Biochemist: The target is a bacterial putative pre-16S rRNA nuclease: MRLMGLDVGDKRIGVALSDEGAIIATPKETLERRGNRKDIAHLLELARIEDVAEILVGMPLSLDGSEGPQAKKIGRFIEALREATELTVTTWDERFTTVGAERALLEADMSRAKRKQTIDKVAAALILQGYLDSRST

The starting minibinder is: DEERELDRRLNELFAELPRFFLRREAELRRRLGPEEFRRALPEFKRDYTAAMIRLAIDFQKENQ

In silico complex, binder last:
């Protein structure tokens, strides 16, 4: 069963897919934001084409577990996504992954804003991989 | 254009990485018993994640 992982940002959504065995996650694409409705339509078409069974959305909670402004925006995205599909939509707490540290390393090594598309889809893969690993332990 | 071509090249590299890993995983699954394989899998997954990050970094450095 294949999973889709999302890193939802203000300007872009990073997208990753798992293999059919749900063992590893791979960067798939970076979607430029055009509003929740259009973004969700694109993501659900991709999910249909790739035979995705579950969508995972990274949740950037504050260290104390509270929702900051970004988490609230992502919450509204998730509500719209759940209304548009019957697929399982799972949130995953990024605080317990290495994605923050690994993203920082990528950003330190990257020189220009146009390379942020690579960072976003790699981040989505790291988020999804963390979820896959948590299920197998 | 340049940005599309770079993205296409990167996606091709990302497509190859899981094929390599899953082939090696299948080889290891055949060689080891179920218990030994289960213990080795977390390390193979960490190696995959590290390789994915290295690929992204090296690709960006080469195309700055």
């Amino acid at each position: 069963m294949r999973l889709m992982g999302l890193d939802v940002g203000d300007k872009r959504i990073g997208v990753a897919l798992s293999d059919e065995g749900a063992i590893i996650a791979t960067p798939k694409e970076t979607l430029e934001r055009r509003g929740n409705r259009k973004d969700i339509a694109h993501l659900l078409e991709l999910a249909r084409i790739e035979d995705v069974a579950e969508i995972l959305v990274g949740m950037p909670l504050s260290l104390d577990g509270s929702e900051g402004p970004q988490a609230k925006k992502i919450g509204r995205f998730i509500e719209a996504l759940r209304e548009a599909t019957e697929l399982t939509v799972t949130t995953w707490d990024e605080r317990f992954t290495t994605v923050g540290a690994e993203r920082a390393l990528l950003e330190a090594d990257m020189s220009r804003a146009k390379r942020k598309q690579t960072i976003d889809k790699v981040a989505a893969a790291l988020i999804l991989q963390g979820y896959l690993d948590s299920r197998s332990t | 254009d340049e940005e599309r071509e770079l993205d296409r090249r990167l996606n091709e590299l990302f497509a190859e990485l899981p094929r390599f890993f899953l082939r090696r995983e299948a080889e290891l699954r055949r060689r080891l018993g179920p218990e030994e394989f289960r213990r080795a899998l977390p390390e193979f997954k960490r190696d995959y994640t590290a390789a994915m990050i290295r690929l992204a970094i090296d690709f960006q450095k080469e195309n700055q």

Structural biologist: All structures and binding changes here come from a model's predictions for each variant, not from measurements.

Biochemist: What does tryptophan in place of the binder's Ile57, in helix 2, do?

Structural biologist: Predicted binding is reduced. Isoleucine packs against the target's Leu106 and Asp109, whereas tryptophan only grazes Asp109, and the binder's Gln60 loses its hydrogen bond to target Thr118. The broad ring probably fits this surface poorly. The starting design remains the parent, the design each new substitution is made in and compared with.

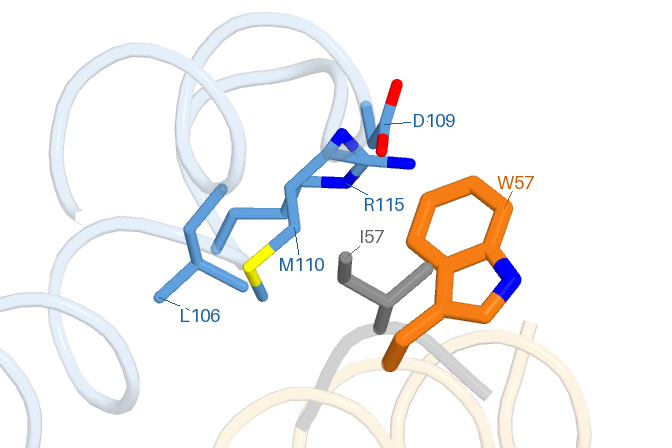
Tryptophan in place of Ile57 near target Leu106 and Asp109, with the old side chain gray, the new one orange and target residues blue. Dashes in these pictures mark polar contacts in a single prediction; the text goes by what most predictions agree on, which may be fewer bonds.

Biochemist: And tyrosine in place of Ile53, one turn earlier?

Structural biologist: It ranks worse and is dropped. Tyrosine keeps isoleucine's packing on target Glu102, Leu106 and Leu126 and adds hydrogen bonds to the backbone of Val99 and Arg103. But the binder's Lys45 loses its salt bridge to target Asp133, and binder Tyr48 its hydrogen bond to target Thr26. Accommodating the ring seems to disturb the rest of the helix.

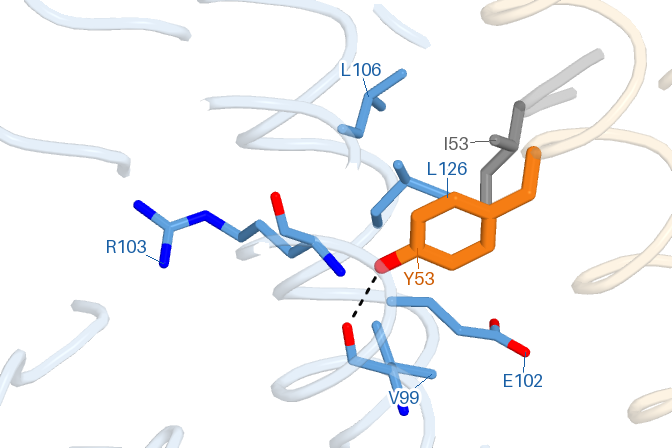
Tyrosine in place of Ile53, with target Val99, Glu102, Arg103, Leu106 and Leu126.

Biochemist: In helix 1, what about glutamine in place of Asn11?

Structural biologist: Predicted binding is essentially unchanged. Both amides hydrogen-bond to target Lys121. The longer glutamine also reaches the backbone of target Pro27 and Lys28, to no evident benefit, so asparagine stays.

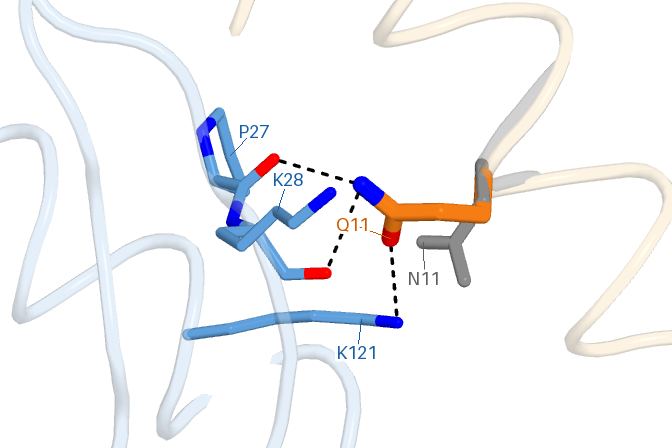
Glutamine in place of Asn11, with target Pro27, Lys28 and Lys121.

Biochemist: How does proline in place of Gln64, at the C-terminus, fare?

Structural biologist: Predicted affinity is higher, and this becomes the parent. Glutamine only brushes target Ser111 and Arg115, while with proline the binder's backbone hydrogen-bonds to target Lys114. Proline restricts backbone rotation, so it may hold the tail in a useful position.

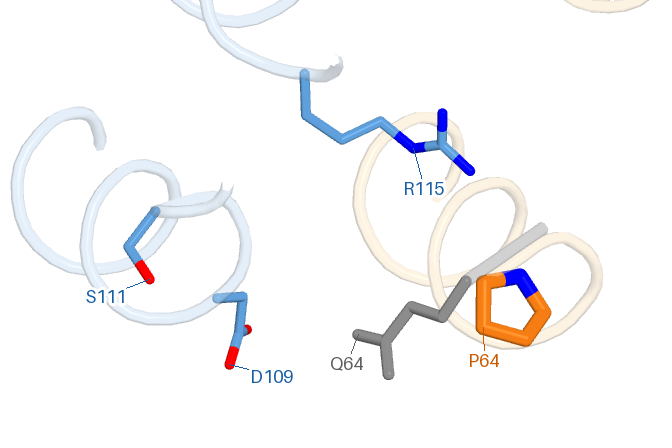
Proline in place of Gln64, with target Asp109, Ser111 and Arg115.

Biochemist: What happens with tyrosine in place of Asp7, in helix 1?

Structural biologist: Predicted binding is reduced, so aspartate is kept. Its carboxylate forms a salt bridge with target Lys121. Tyrosine gives that up for a hydrogen bond to the backbone of target Lys114, apparently a poor trade on this positively charged stretch.

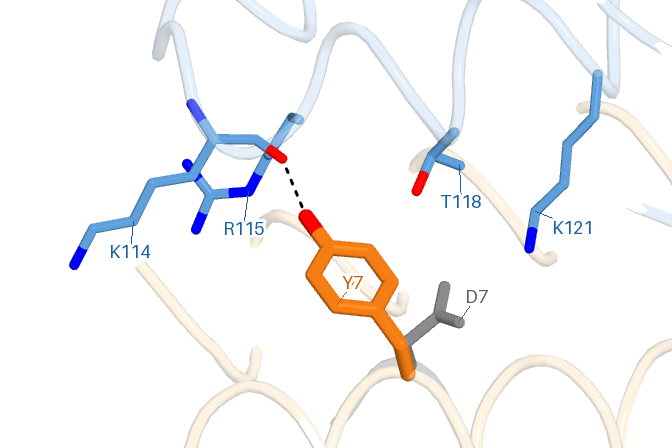
Tyrosine in place of Asp7, with target Lys114, Arg115, Thr118 and Lys121.

Biochemist: And arginine in place of Lys45, in helix 2?

Structural biologist: That ranks better and is carried forward. Lysine packs on target Ile23, pairs with Asp133 and hydrogen-bonds to Ser136. Arginine lets go of Ser136 but keeps the packing and salt bridge, adding hydrogen bonds to the backbone of target Ala22, Ile23 and Leu132. The binder's Phe44 also settles against Ile23. Arginine's branched guanidinium can donate hydrogen bonds in several directions, which probably lets it bridge the target's loop and helix.

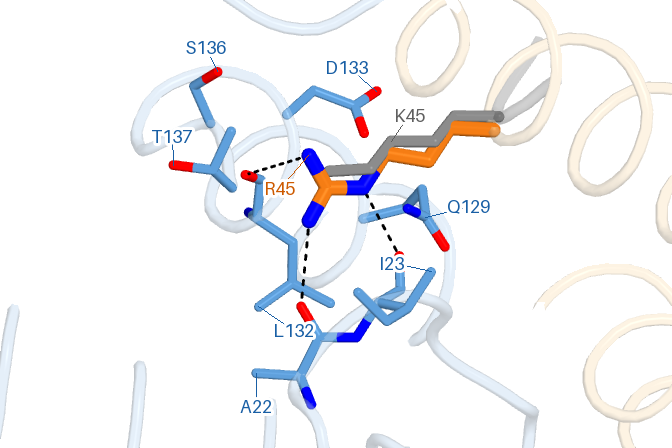
Arginine in place of Lys45, with target Ala22, Ile23, Leu132, Asp133 and Ser136.

Biochemist: What about arginine in place of Lys61, farther along that helix?

Structural biologist: The ranking is about the same, and the parent stands. Lysine has no lasting contact with the target, while arginine forms a salt bridge with target Asp109. Such a pair at the rim may gain little over leaving both charges in water.

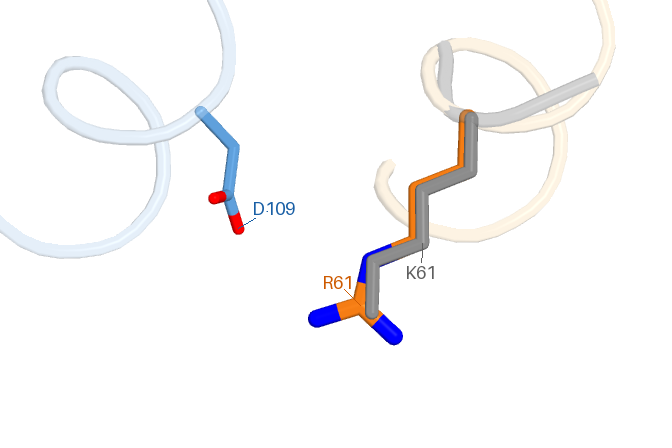
Arginine in place of Lys61, with target Asp109.

Biochemist: What does valine in place of Ile53 give?

Structural biologist: Predicted binding is improved, making this the new parent. Isoleucine here packs on target Glu102 and Leu126, and valine reaches Leu106 as well. The binder's Thr49 gains packing on target Val99 and Glu102, and binder Glu3 pairs with target Arg115, although binder Met52 leaves target Leu126. Together with the tyrosine trial, this suggests a tight spot where a smaller side chain lets the helix seat better.

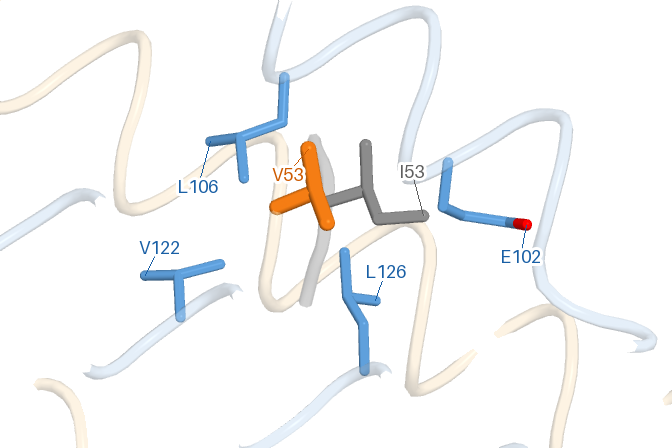
Valine in place of Ile53, with target Glu102, Leu106, Val122 and Leu126.

Biochemist: And glutamine in place of Ile57?

Structural biologist: Predicted affinity is lower, so isoleucine stays. In this parent it lies against target Leu105, Asp109 and Met110, while glutamine packs only on Leu106. The new contacts of binder Glu3 and Thr49 disappear too. With both a polar amide and a bulky ring faring worse, this largely greasy patch seems to prefer a medium-sized aliphatic group.

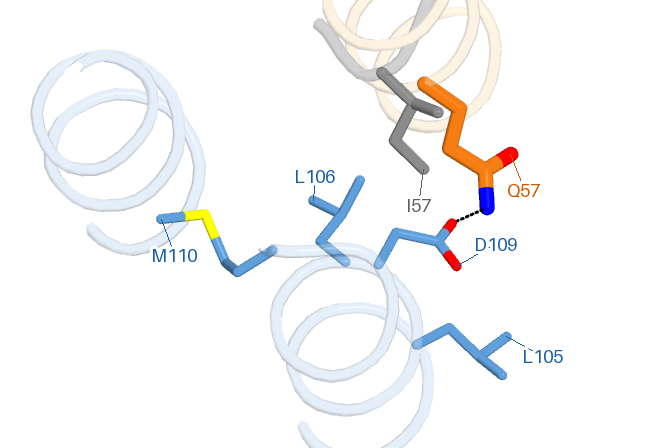
Glutamine in place of Ile57, with target Leu105, Leu106, Asp109 and Met110.

Biochemist: Next door, what about leucine in place of Ala56?

Structural biologist: It ranks worse and is discarded. Alanine sits lightly against target Met110, Thr118 and Val122. Leucine makes only glancing contacts, and the whole binder shifts. Despite some new contacts for helix 1, binder Glu3 and Asp7 lose their salt bridges and binder Phe14 leaves target Pro27. There is probably too little room for leucine in the parent's pose.

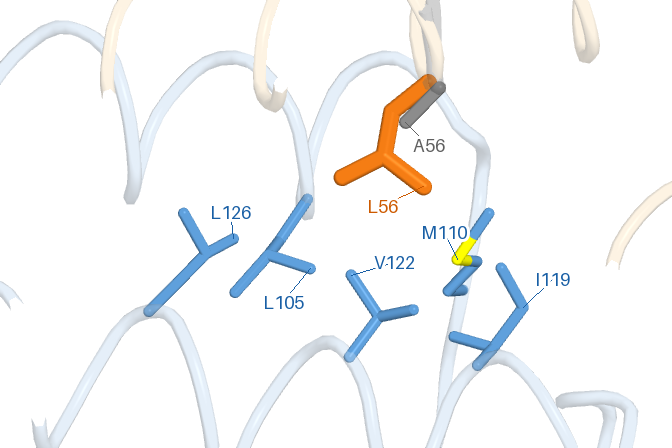
Leucine in place of Ala56, with the old binder laid onto the new pose, near target Leu105, Met110, Ile119, Val122 and Leu126.

Biochemist: How about alanine in place of Pro18, in helix 1?

Structural biologist: Predicted binding is improved, and alanine joins the parent. Proline packs on target Thr26, whereas alanine merely skims Ile24 and Thr26. The gains lie elsewhere: binder Asn11 hydrogen-bonds to the backbone of target Lys28, and binder Glu25 packs on target Ile23. Proline lacks the amide hydrogen that helices rely on, so replacing it may let this helix lie more favorably along the target.

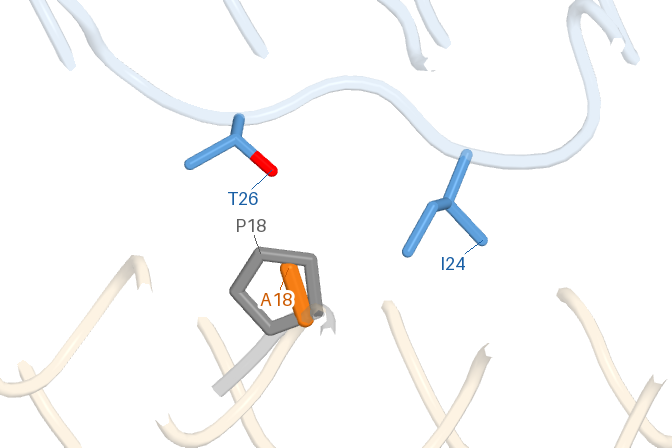
Alanine in place of Pro18, with target Ile24 and Thr26.

Biochemist: What follows from aspartate in place of Tyr48, in helix 2?

Structural biologist: Predicted affinity is far lower, and tyrosine is retained. It packs on target Ile24 and Ala25 and hydrogen-bonds to Thr26 and the backbone of Ala25. Aspartate hardly reaches even Ile24, and binder Glu25 and Phe44 come off target Ile23. Some new packing by helix 1 does not compensate. A short, charged side chain presumably cannot replace a ring that both covers nonpolar surface and delivers a hydroxyl to the target's strand.

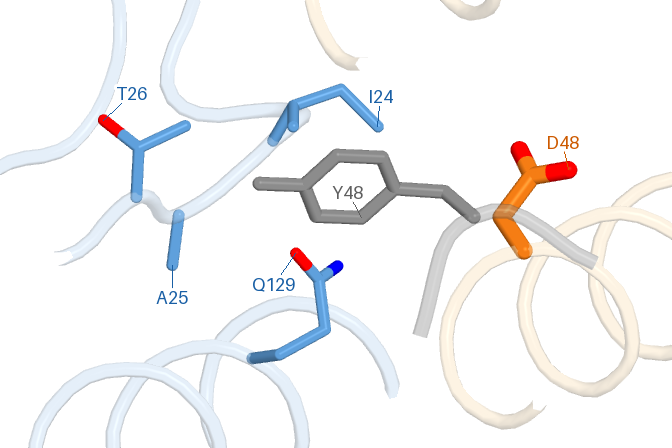
Aspartate in place of Tyr48, with target Ile24, Ala25, Thr26 and Gln129.

Biochemist: And arginine in place of Leu22, in helix 1?

Structural biologist: Predicted binding is much the same, so leucine stays. It packs on target Asp19 and Ile24, which arginine touches only lightly, without forming a salt bridge. Binder Glu25 also moves near the like-charged Asp19. The contacts look poorer and don't explain the even result.

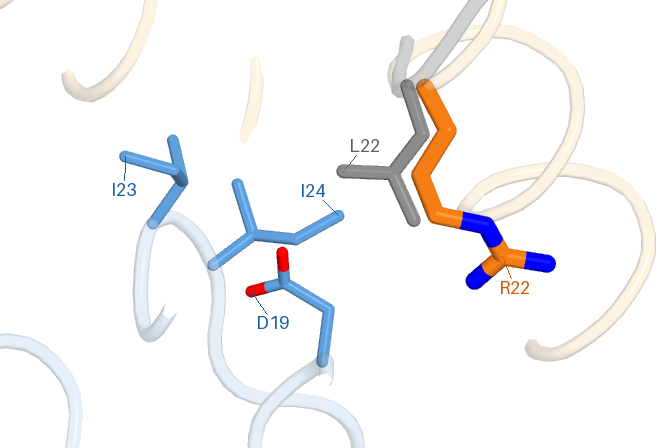
Arginine in place of Leu22, with target Asp19, Ile23 and Ile24.

Biochemist: Near the N-terminus, what does aspartate in place of Leu6 do?

Structural biologist: Predicted binding is reduced, and the parent is kept. Leucine only grazes target Arg115, and aspartate, despite its opposite charge, finds no stable partner. Binder Gln60 loses its hydrogen bond to Arg115, which may outweigh the contacts gained by binder Arg45 and Met52. The effect looks indirect, and its cause is uncertain.

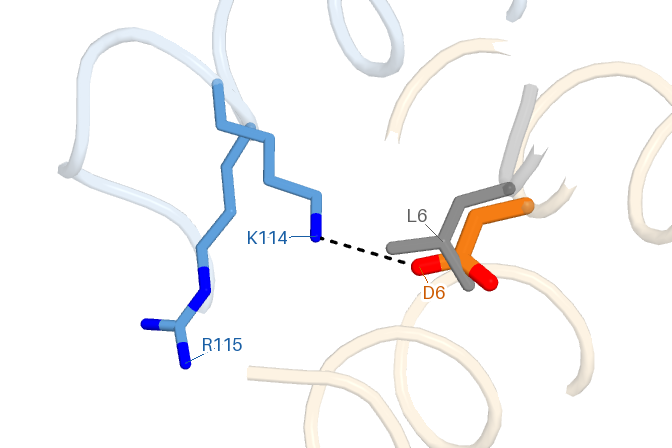
Aspartate in place of Leu6, with target Lys114 and Arg115.

Biochemist: What about asparagine in place of Arg45?

Structural biologist: This variant ranks worse, so arginine remains. Asparagine hydrogen-bonds to target Asp133 but loses arginine's salt bridge, its bonds to the backbone of target Ala22 and Ile23, and its packing on Ile23 and Leu132. Binder Tyr48 also loses its hydrogen bond to target Thr26. Since arginine outranks both lysine and asparagine, reach, charge and multiple donors all seem useful here.

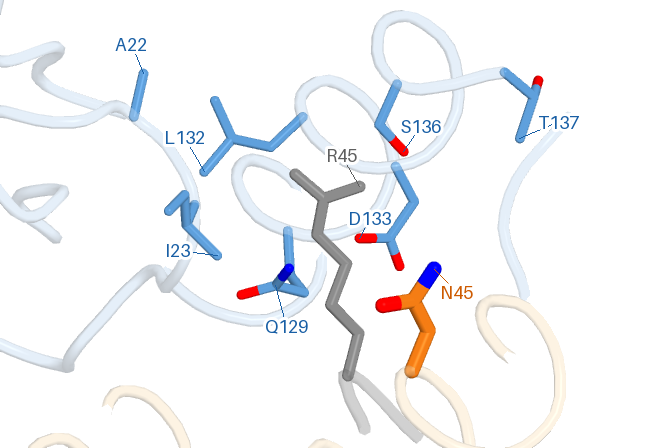
Asparagine in place of Arg45, with target Ala22, Ile23, Leu132 and Asp133.

Biochemist: And valine in place of Glu25, in helix 1?

Structural biologist: Predicted affinity is about level, and glutamate stays. Both residues pack on target Ile23, which suggests that the contact needs only some carbon surface, with charge mattering little.

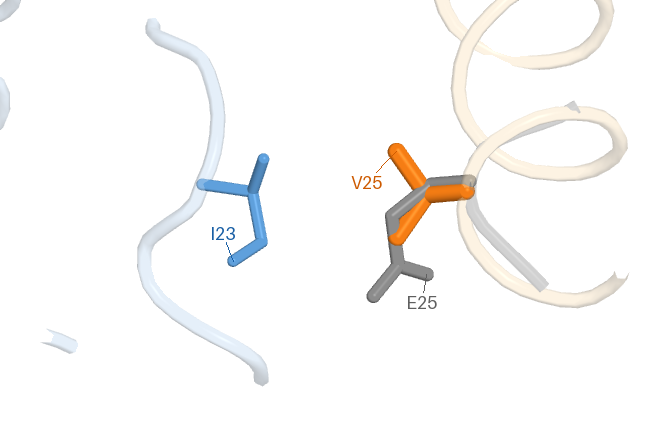
Valine in place of Glu25, with target Ile23.

Biochemist: In the tail, how does lysine in place of Asn63 fare?

Structural biologist: Predicted affinity is lower, so it is not adopted. With asparagine, the backbone here hydrogen-bonds to target Arg115. With lysine only a faint contact remains, though binder Gln60 gains packing on that arginine. Lysine may alter the tail's shape, or its positive charge may be unwelcome beside Arg115.

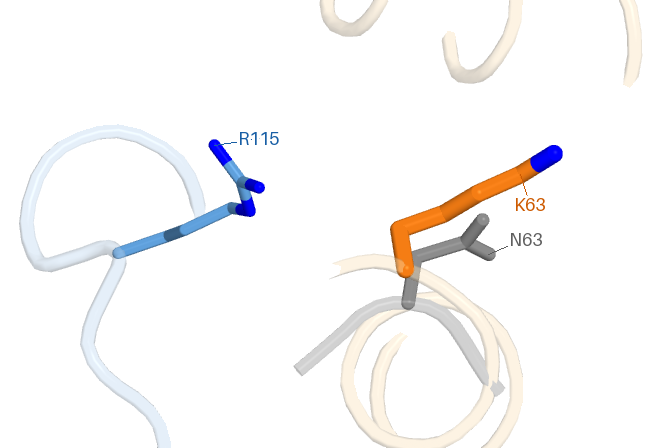
Lysine in place of Asn63, with target Arg115.

Biochemist: What about serine in place of Arg38, in helix 2?

Structural biologist: Predicted binding is effectively unchanged, and the parent stands. Neither residue makes sustained contact with the target, so this position seems to contribute little to the interface.

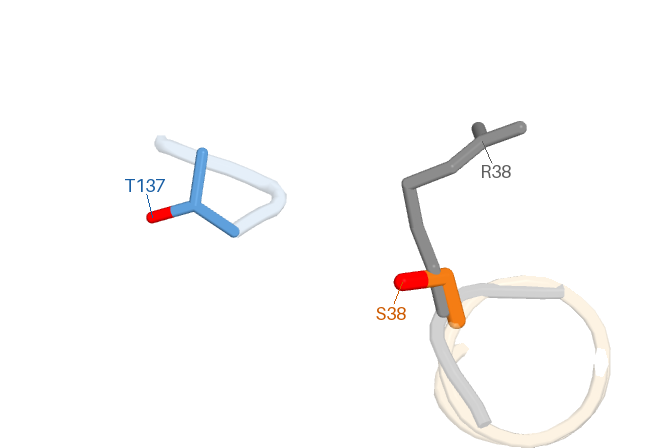
Serine in place of Arg38, with target Thr137.

Biochemist: Which design comes out best overall?

Structural biologist: The one with alanine in place of Pro18, arginine in place of Lys45, valine in place of Ile53 and proline in place of Gln64. It ranks far better than the start, and its interface is predicted with confidence.

Its sequence is: DEERELDRRLNELFAELARFFLRREAELRRRLGPEEFRRALPEFRRDYTAAMVRLAIDFQKENP

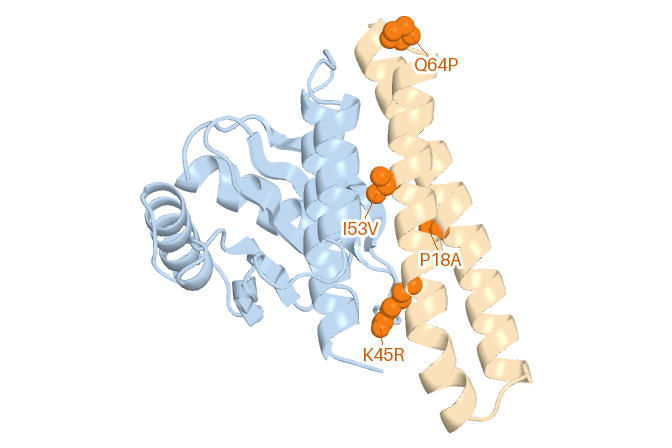
The whole final complex, with the target pale blue, the binder pale orange and side chains that differ from the start as orange spheres.

Biochemist: So what does this target want from a binder?

Structural biologist: The predictions favor a helix 2 anchored by tyrosine at 48, with packing and hydrogen bonds along target Ile24 to Thr26, and arginine at 45, linking target Asp133 to the backbone of Ala22 and Ile23. Against the target's helices they favor compact nonpolar side chains: valine at 53, alanine at 56 and isoleucine at 57. Binder Phe14 and Met52 cover target Pro27, though neither is varied.

Around the target's basic patch, they favor aspartate at binder position 7 and an amide at 11 facing Lys121, with binder Glu3, Gln60 and Asn63 holding target Arg115. Proline is preferred at the binder's tip, but alanine within the helix at 18. Binder positions 22, 25, 38 and 61 tolerate the substitutions tried.

They disfavor added bulk at binder positions 53, 56 and 57, a polar amide at 57, short replacements at 45 and 48, loss of the charge at 7, aspartate at 6 and lysine at 63. An extra local contact tends not to improve predicted binding when it costs the established ones.